# Design review: an antibody Fv against a Halobacterium TATA-binding factor homolog

The target was a homolog of the TATA-binding transcription initiation factor from Halobacterium salinarum NRC-34001.

Target sequence: MEDPKDTITIENVVASTAIEQELDLSRVAMDLEGADYDPEQFPGLVYRLDEPSVVALLFGSGKLVITGGKHPVDAEHAVDTIDSRLEDLGLLDGYGDRAK

Starting Fv, numbered sequentially along each chain: VH: QVQLVQSGAEVKKPGASVKVSCKASGYNFNNHGISWVRQAPGQGIEWMGWIIPFLDPTNYAQKVQGRVTMTTDRSTSTAYMDLRSLRSDDTAVYYCARNDGGGSGSNHYDFSMDVWGQGTTVTVSS VL: DVVMTQSPLSLPVTLGQPASISCRSSQSLVDSNGHTYLNWFQQRPGQSPRRLIYKASDRASGVPDRFSGSGSGTDFTLKISRVEAEDVGFYYCMQDKKLRLTFGGGTKVEIK

The predicted pose of the binder on its target:
């Protein structure tokens, strides 16, 4: 049961992880539904997730910044989801220490 | 020209708070993160955290987690660093620095520090 | 967090001679595409730091070509080919591979 304070205030939760590879953000934006990439406005790709409800900033370096979640675990789940979707779309090459 | 201008020196007592400002000019404030670092007298540089004005995500150094809040005011292109529960070992020169993100033609958002403010001396003494 | 270790802590130099500063990271700073996230900053006495080198070897704008950076993986070097009087001060390496940024302890360069 959530405390009402938890439901009306969203702390800026940063779960930063590196995917450890460069990303072609134009290609990601074309293939990943719901992603917005306009380098004239912001150099990172903006990806809004519904479950968990967060906003992800994805950079060409593979760095990933998560914000807007209710709980710290939301950021962890969001990272896993984004990684899986990028992999499913064939947007990730083989990865070193992330490989099984 | 790209410029970061910080607020003036502060003298504080232990237990107080300090809020340092960093006014940016000469570039699109939204496109670059701002890092805050500090340097105690005779010591090296210590990173405190960064904030990205676009949506205001932050990342703080472990040592100051829980005592620091970084914010921006996009209407004035100003970043703020608020450090609470001051101790004598918080005495330092505090710098803001622009992260090298979003340069022309780059698809990388780097956290290197390409432009630095002039520094703000904060002295914490009884 | 990534630990950055500089050596030497103090480097007395002779004008016109080369100088070399070492920085070692506790983790690799290179990504899978070969990009290296190592930076060098100079802080002259009484001044704010300024960036000299980023991406291990790229000189920042306005930095003289007597400064060069090299290295990969975990071992990095800043070289000054011919030391000038204005090069006195502190030098710091810093990594931005991880989102929690960390600096080396610094190296003091002084004329002997």
């Amino acid at each position: 049961m959530e405390d009402p304070k938890d439901t009306i205030t969203i702390e800026n939760v940063v779960a930063s992880t590196a995917i450890e590879q460069e990303l072609d953000l134009s290609r990601v934006a074309m293939d990943l539904e719901g992603a917005d990439y306009d380098p004239e406005q912001f150099p990172g790709l903006v990806y809004r997730l519904d479950e968990p409800s967060v906003v992800a900033l994805l950079f060409g370096s593979g760095k990933l910044v998560i914000t807007g979640g209710k709980h710290p675990v939301d950021a962890e789940h969001a990272v896993d989801t984004i990684d899986s979707r990028l992999e499913d779309l064939g947007l990730l090459d083989g990865y070193g220490d992330r490989a099984k | 020209q790209v410029q970061l201008v910080q607020s003036g020196a502060e003298v504080k007592k232990p237990g107080a708070s300090v809020k340092v400002s960093c006014k940016a000019s000469g570039y699109n404030f939204n496109n670059h993160g701002i890092s805050w670092v500090r340097q105690a007298p005779g010591q090296g540089i210590e990173w405190m955290g960064w904030i990205i004005p676009f949506l205001d995500p932050t990342n703080y150094a472990q040592k100051v987690q829980g005592r620091v809040t970084m914010t921006t005011d996009r209407s004035t292109s100003t970043a703020y660093m608020d450090l609470r529960s001051l101790r004598s070992d918080d005495t330092a020169v505090y710098y803001c620095a622009r992260n090298d993100g979003g340069g022309s033609g780059s698809n990388h958002y780097d956290f290197s520090m390409d432009v630095w403010g002039q520094g703000t001396t904060v002295t914490v003494s009884s | 967090d990534v630990v950055m270790t500089q050596s030497p802590l103090s480097l007395p130099v002779t004008l016109g001679q080369p100088a070399s500063i070492s920085c070692r990271s506790s983790q690799s700073l290179v990504d899978s595409n070969g990009h290296t996230y190592l930076n060098w900053f100079q802080q002259r006495p009484g001044q704010s730091p300024r960036r000299l080198i980023y991406k291990a070897s790229d000189r920042a704008s306005g930095v003289p070509d007597r400064f060069s950076g090299s290295g990969s993986g975990t071992d990095f070097t800043l070289k000054i080919s011919r030391v000038e009087a204005e090069d006195v001060g502190f030098y710091y390496c810093m990594q931005d591979k991880k989102l929690r940024l960390t600096f080396g302890g610094g190296t003091k360069v002084e004329i002997k």

All structures and effects on binding described here were computed, not measured.

## VH Asn31→Tyr + VH Asn107→Asp

The predicted effect on target engagement was a large improvement over the starting design. In CDR-H1, VH Asn31 had only grazed target Gln41, Phe42 and Pro43. The larger tyrosine lay against all three and hydrogen-bonded to the target Pro39 backbone. In CDR-H3, VH Asp107 still touched target Gly60 but lost the backbone hydrogen bond. Fuller coverage of the target loop may have helped, although neither replacement was tested alone. Both entered the baseline.

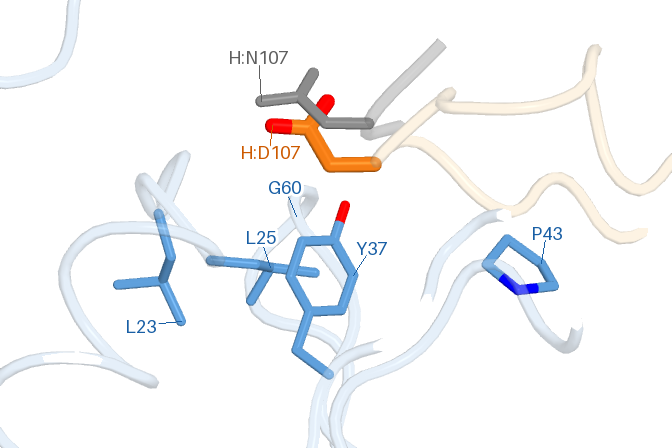
VH Asn107→Asp near target Pro43 and Gly60, with the old side chain gray, the new one orange and target residues blue. Dashes in these pictures mark polar contacts in a single prediction; some don't hold up in repeat predictions, and the text doesn't count them.

## VH Trp50→Tyr + VL Leu99→Val

Placed in the baseline, this pair seemed unfavorable to predicted binding. VH Trp50 in CDR-H2 had rested on target Val13 and Val65, whereas tyrosine scarcely reached Val65. In CDR-L3, VL residue 99 moved from target Lys63 to Ala15 and Ser16. The smaller side chains probably covered these strands less fully.

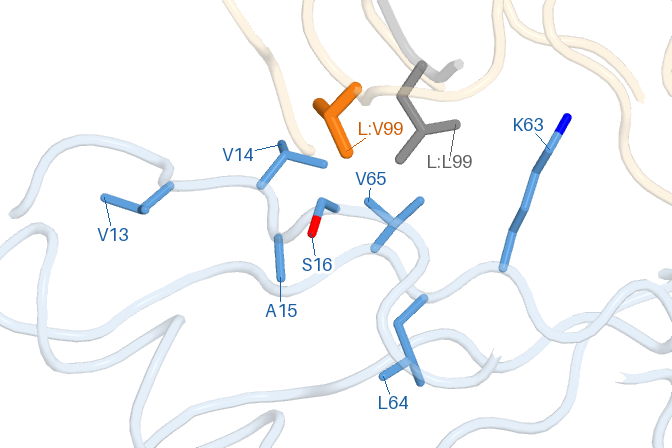
VL Leu99→Val beside target Ala15, Ser16 and Lys63.

## VH Tyr31→Ser + VH Tyr109→Phe

This variant was predicted to bind about as well as the baseline and was not kept. VH Phe109 in CDR-H3 preserved the contacts with target Phe42, Pro43 and Phe59, suggesting that the hydroxyl was dispensable. VH Ser31 lost tyrosine's hydrogen bond and most of its packing, while VH Thr58 gained a hydrogen bond to target Asn12. Either other changes compensated, or VH Tyr31 mattered less than its contacts implied.

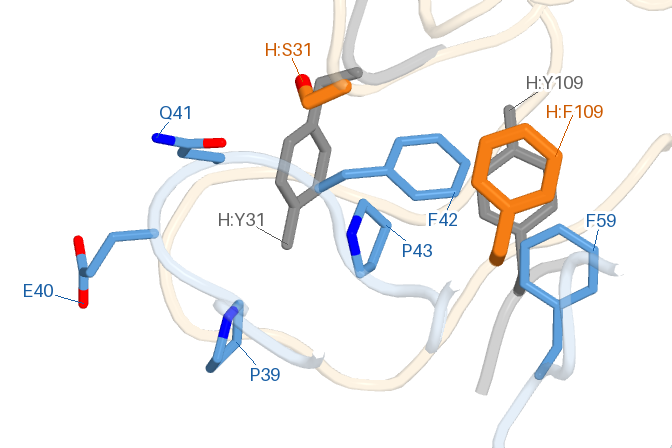
VH Tyr31→Ser + VH Tyr109→Phe with target Pro39, Phe42, Pro43 and Phe59.

## VH Thr58→Ile + VH Tyr109→Arg

These replacements sent predicted binding sharply downward. In CDR-H2, VH Ile58 lost threonine's hydrogen bond to the target Glu11 backbone. VH Arg109 gave up target Phe42, Pro43 and Phe59 without finding a stable partner, and the Fv shifted on the target. A charged side chain plausibly suited that nonpolar patch poorly.

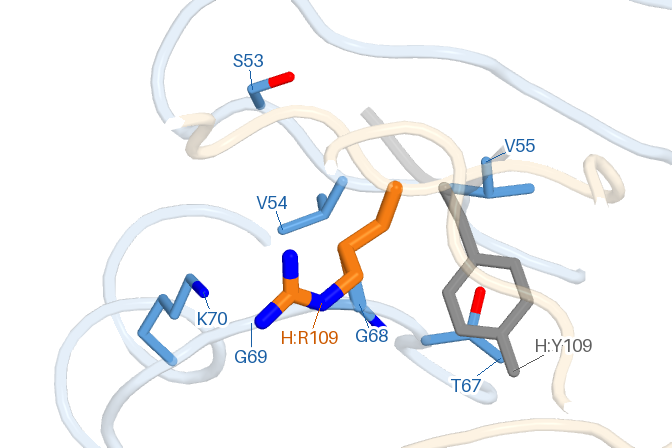
VH Tyr109→Arg near target Val55, Thr67 and Lys70, with the old binder overlaid on the new pose.

## VH Tyr31→Asn + VH Asp107→Gly

Modelled target engagement was greatly reduced relative to the baseline. Restoring VH Asn31 removed the hydrogen bond to target Pro39 and loosened contact with Gln41 through Pro43. VH Gly107 only skimmed target Gly60 and Ser61, and may have made CDR-H3 more flexible. A salt bridge gained between VL Lys98 and target Glu20 did not make up the difference.

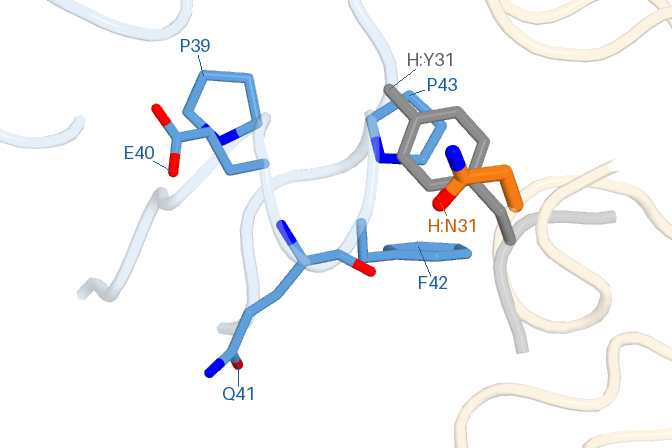
VH Tyr31→Asn beside target Pro39 through Pro43.

## VH Phe111→Asn + VL Leu99→Ile

This combination appeared to work against predicted binding. VH Phe111 in CDR-H3 had lain against target Lys63, whose long hydrocarbon stem can support a ring; the small, polar asparagine hardly reached it. VL Ile99 also left that lysine, for target Ser16, and VH Trp50 lost target Val65. Thinner packing along that strand was a likely cause.

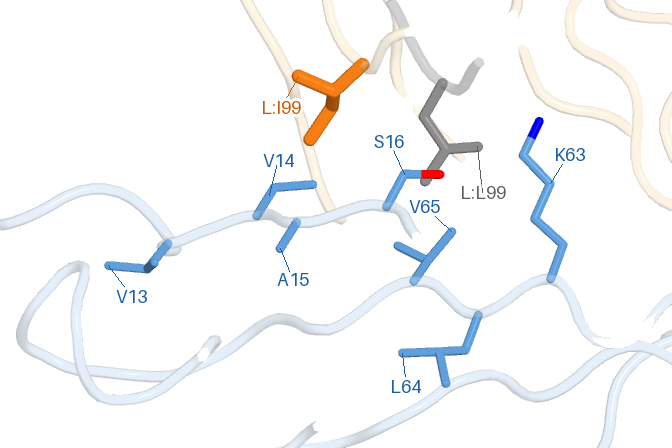
VL Leu99→Ile near target Ser16, Lys63 and Val65.

## VH Ser106→Tyr + VL Ser32→Arg

The variant was predicted to bind the target better. VH Ser106 in CDR-H3 had made no lasting contact, but tyrosine reached target Pro39, a natural partner for an aromatic ring. In CDR-L1, VL Ser32 had only brushed target Glu20 and Gln21, while arginine hydrogen-bonded to Glu20. That bond joined two backbones, so it did not establish a need for positive charge. Both replacements were carried forward.

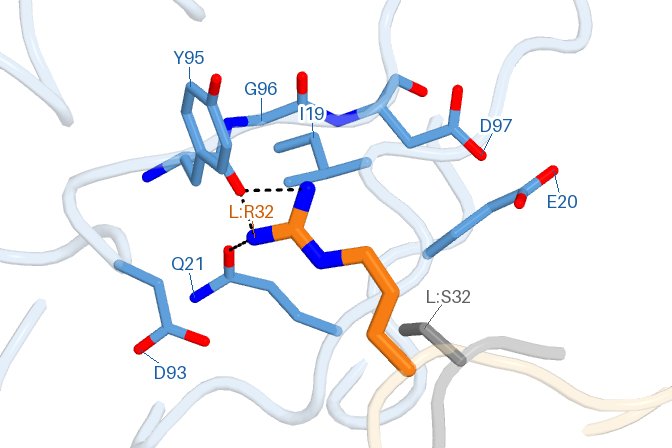
VL Ser32→Arg with target Glu20, Gln21 and Asp93.

## VH Pro57→Met + VL Tyr37→Glu

The direction of predicted binding was downward. VH Met57 in CDR-H2 kept proline's contacts with target Val65 and Thr67 and added Val55 and Leu57. In CDR-L1, VL Glu37 turned a glancing contact with target Lys63 into a salt bridge. However, VH Phe54 lost target Leu57, and VH His108 lost its hydrogen bond and packing with target Glu22. The displaced contacts may have been worth more than the new ones.

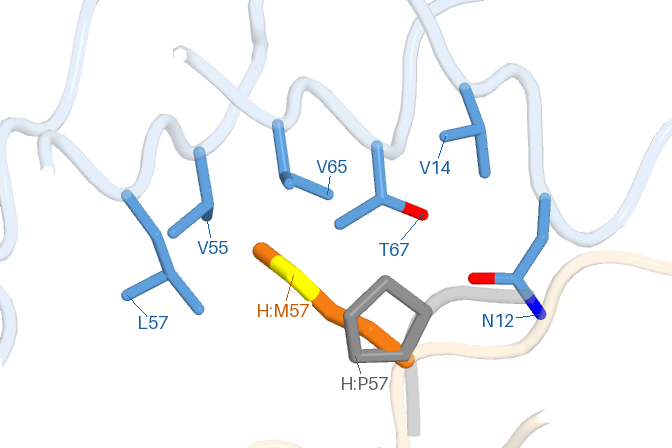
VH Pro57→Met among target Val55, Leu57, Val65 and Thr67.

## VH Tyr31→Asn + VH Phe54→Pro

Computed target engagement fell far below the baseline. VH Tyr31 had covered the target loop around Gln41, and VH Phe54 in CDR-H2 had sat against target Phe42, Val46 and Leu57. The variant could not be placed reliably, so its contacts were unknown. Losing both rings, or constraining the backbone with proline, could have been responsible.

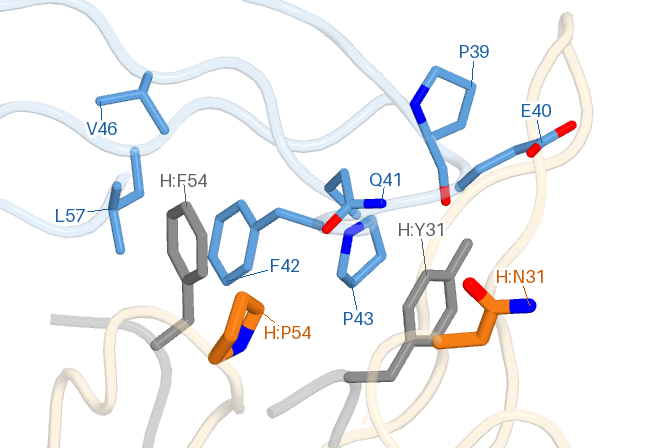
VH Tyr31→Asn + VH Phe54→Pro with target Pro39, Phe42, Val46 and Leu57.

## VH Gly105→Tyr + VH Asp110→Phe

Added to the baseline, these CDR-H3 replacements seemed favorable to predicted binding. VH residue 110 traded a salt bridge with target Lys63 for packing against Phe42, Pro43 and Phe59. VH Tyr105 lightly touched target Glu22, where glycine had lacked a partner. VH Tyr106 and Asp107 also gained target Pro43, and VH His108 hydrogen-bonded to the target Gly60 backbone. Burying nonpolar surface probably outweighed the lost charge pair. Both replacements joined the baseline.

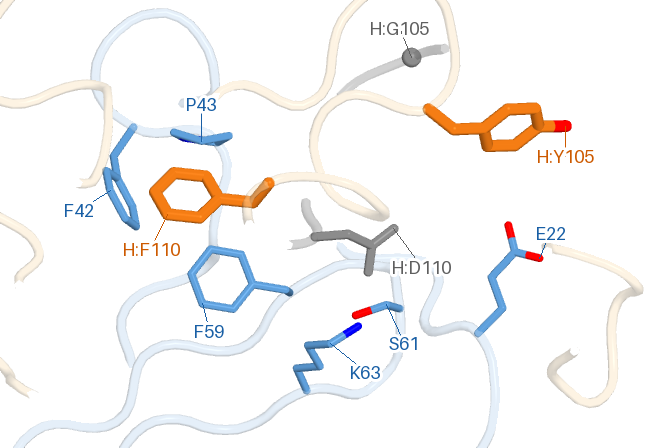
VH Gly105→Tyr + VH Asp110→Phe with target Glu22, Phe42, Pro43, Phe59 and Lys63.

## VH Tyr106→Met + VL Asp96→Gly

This variant was expected to bind far worse. The flexible VH Met106 retained little of tyrosine's contact with target Pro43. In CDR-L3, VL Gly96 lost the backbone hydrogen bond to target Lys63, perhaps because glycine loosened the loop. VH Tyr31 also rearranged, gaining a hydrogen bond to the target Glu40 backbone but losing packing against Pro39, Glu40 and Phe42.

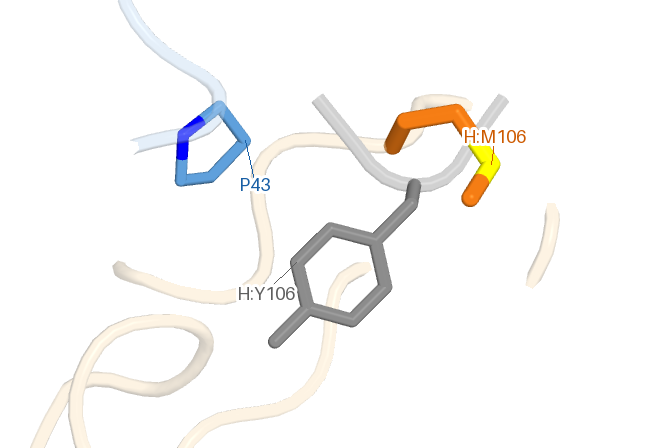
VH Tyr106→Met beside target Pro43.

## VH Phe110→Ser + VL Tyr37→His

Predicted binding moved downward with this pair. VH Ser110 let go of target Phe42, Pro43 and Phe59, while VL His37 stayed as marginal to target Lys63 as tyrosine had been. VH Tyr109 picked up target Pro43 and Phe59, but VH Tyr106 and Asp107 lost that proline. The neighboring ring seemed only a partial substitute for phenylalanine.

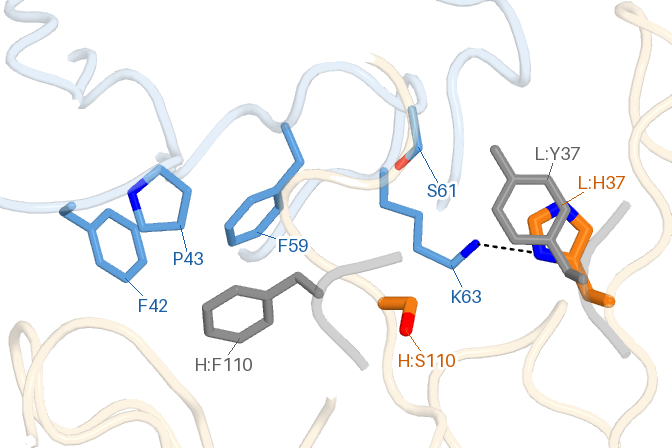
VH Phe110→Ser + VL Tyr37→His with target Phe42, Pro43, Phe59 and Lys63.

## VH Asp56→Val + VH Phe110→Val

The modelled effect on target engagement was a large reduction. VH Asp56 in CDR-H2 had held no persistent contact, whereas VH Phe110 had covered target Phe42, Pro43 and Phe59. Valine may have been too short to span that patch, but no dependable binding arrangement emerged to show which replacement did the harm.

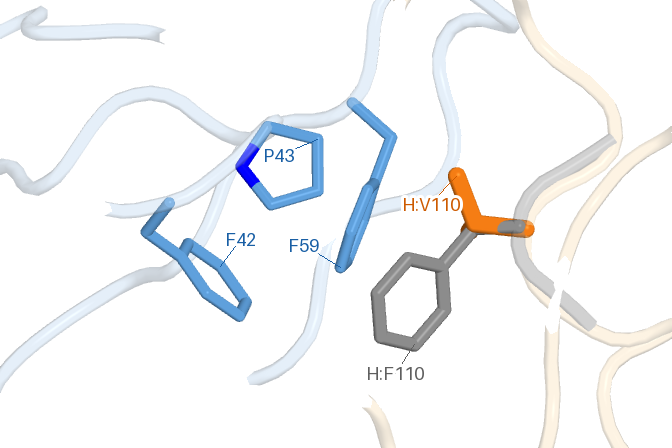
VH Phe110→Val overlaid on the earlier pose, near target Phe42, Pro43 and Phe59.

## VH Tyr31→Asn + VH Ile52→Ser

In the baseline, this pair appeared strongly unfavorable to computed binding. VH Tyr31 had spanned target Pro39 through Pro43, and VH Ile52 in CDR-H2 had leaned on target Phe42. Smaller polar residues would plausibly leave that phenylalanine less covered, although the variant's placement was too uncertain to confirm it.

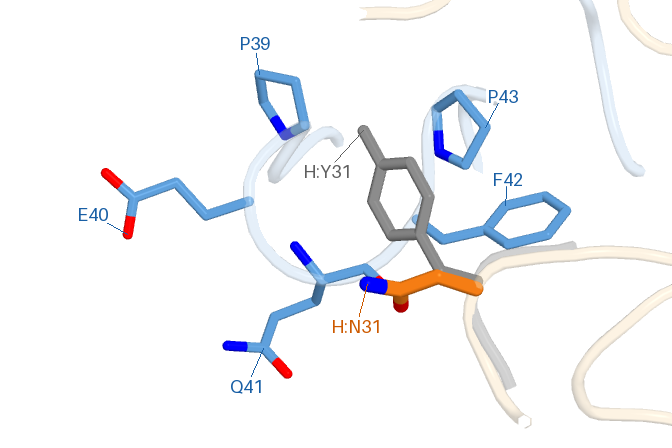
VH Tyr31→Asn overlaid on the earlier pose, beside target Pro39 through Pro43.

## VH Tyr31→Ile + VL Arg32→Pro

The variant was predicted to bind much worse. VH Ile31 lost the hydrogen bond to target Pro39 and only grazed Gln41 through Pro43. In this baseline, VL Arg32 had lain along target Glu20 and Gln21, hydrogen-bonded to Gln21 and formed a salt bridge with Asp93. Proline kept just a faint contact with target Glu20. Either set of losses could have explained the drop.

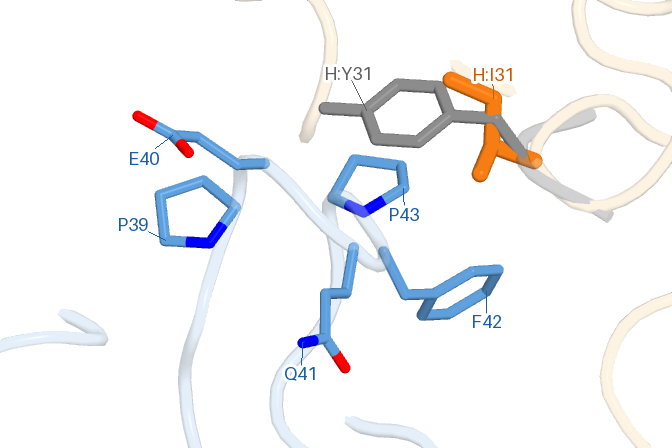
VH Tyr31→Ile against target Pro39 through Pro43.

## VH Phe54→Tyr + VL Tyr37→Arg

Together these drove predicted binding steeply downward. VH Tyr54 kept target Phe42 and Val46 but lost Leu57, VL residue 37 lost its light contact with target Ser61 and Lys63, and the Fv changed position. A hydroxyl in a nonpolar site and a positive charge near the target lysine were both plausible liabilities.

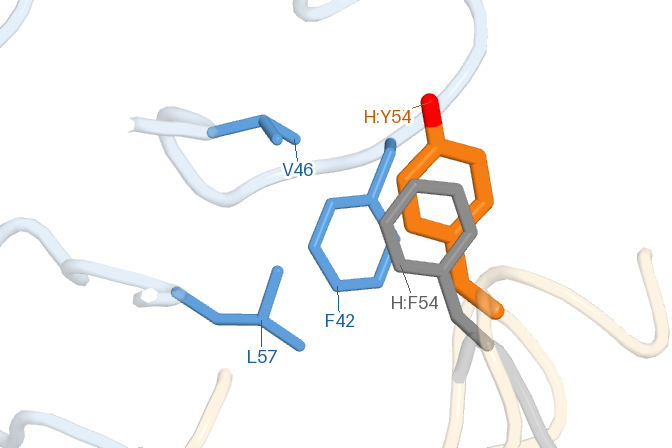
VH Phe54→Tyr with target Phe42, Val46 and Leu57.

## VH His108→Gln + VH Phe111→Val

Predicted target engagement was far lower than in the baseline. VH His108 had tied CDR-H3 to target Glu22, Gly60 and Ser61 through hydrogen bonds and packing, none of which glutamine maintained. VH Val111 lost phenylalanine's contact with target Phe59 and scarcely met Lys63. The Fv settled differently, suggesting that one or both rings had helped to position it.

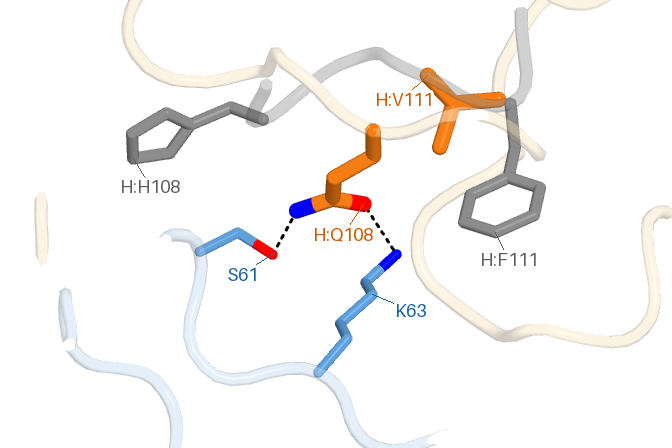
VH His108→Gln + VH Phe111→Val near target Ser61 and Lys63, with the old binder overlaid on the new pose.

## The resulting design

The best design carried VH Asn31→Tyr + VH Gly105→Tyr + VH Ser106→Tyr + VH Asn107→Asp + VH Asp110→Phe + VL Ser32→Arg. It was predicted to bind far better than the starting Fv, with a confidently modelled interface.

Its sequence was: VH: QVQLVQSGAEVKKPGASVKVSCKASGYNFNYHGISWVRQAPGQGIEWMGWIIPFLDPTNYAQKVQGRVTMTTDRSTSTAYMDLRSLRSDDTAVYYCARNDGGGSYYDHYFFSMDVWGQGTTVTVSS VL: DVVMTQSPLSLPVTLGQPASISCRSSQSLVDRNGHTYLNWFQQRPGQSPRRLIYKASDRASGVPDRFSGSGSGTDFTLKISRVEAEDVGFYYCMQDKKLRLTFGGGTKVEIK

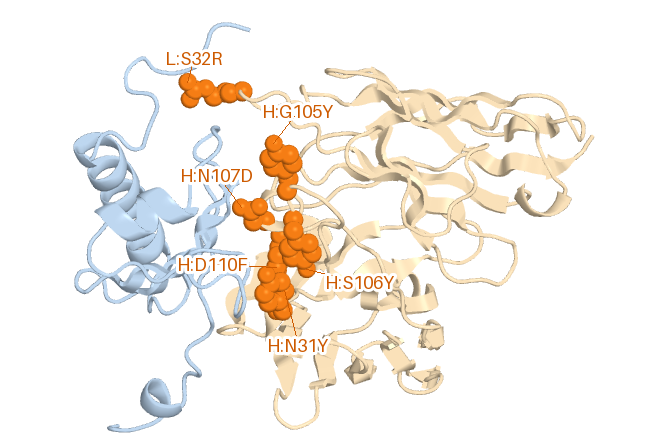
The whole final complex, with the target pale blue, the binder pale orange and side chains that differ from the start as orange spheres.

## What the predictions favored

The predictions favored aromatic coverage of target Phe42, Pro43 and Phe59 and the nonpolar strands nearby. VH Phe110 occupied that patch, with VH Tyr106, Phe111 and Ile52 around it, while VH Phe54 extended to target Val46 and Leu57. VH Trp50 and Pro57 covered target Val65. VH Tyr31 spanned the target Pro39 loop, although serine there was tolerated alongside VH Tyr109→Phe.

Around target Glu20, Gln21 and Glu22, they favored hydrogen-bonding and basic side chains: VH His108 and VL Arg32, Asn33, His35 and Lys98. Target Lys63 was held by packing from VH Phe111 and VL Leu99 and by backbone hydrogen bonds from VL Asp96 and Lys97; a salt bridge to it appeared unnecessary.

The predictions argued against shrinking the rings at VH 50, 54, 106, 110 and 111, replacing VH His108, adding polarity at VH 52, 54 or 109, charging VL 37, or putting glycine or proline at contacting loop positions. Because every variant carried paired replacements, these preferences for individual positions remained inferences.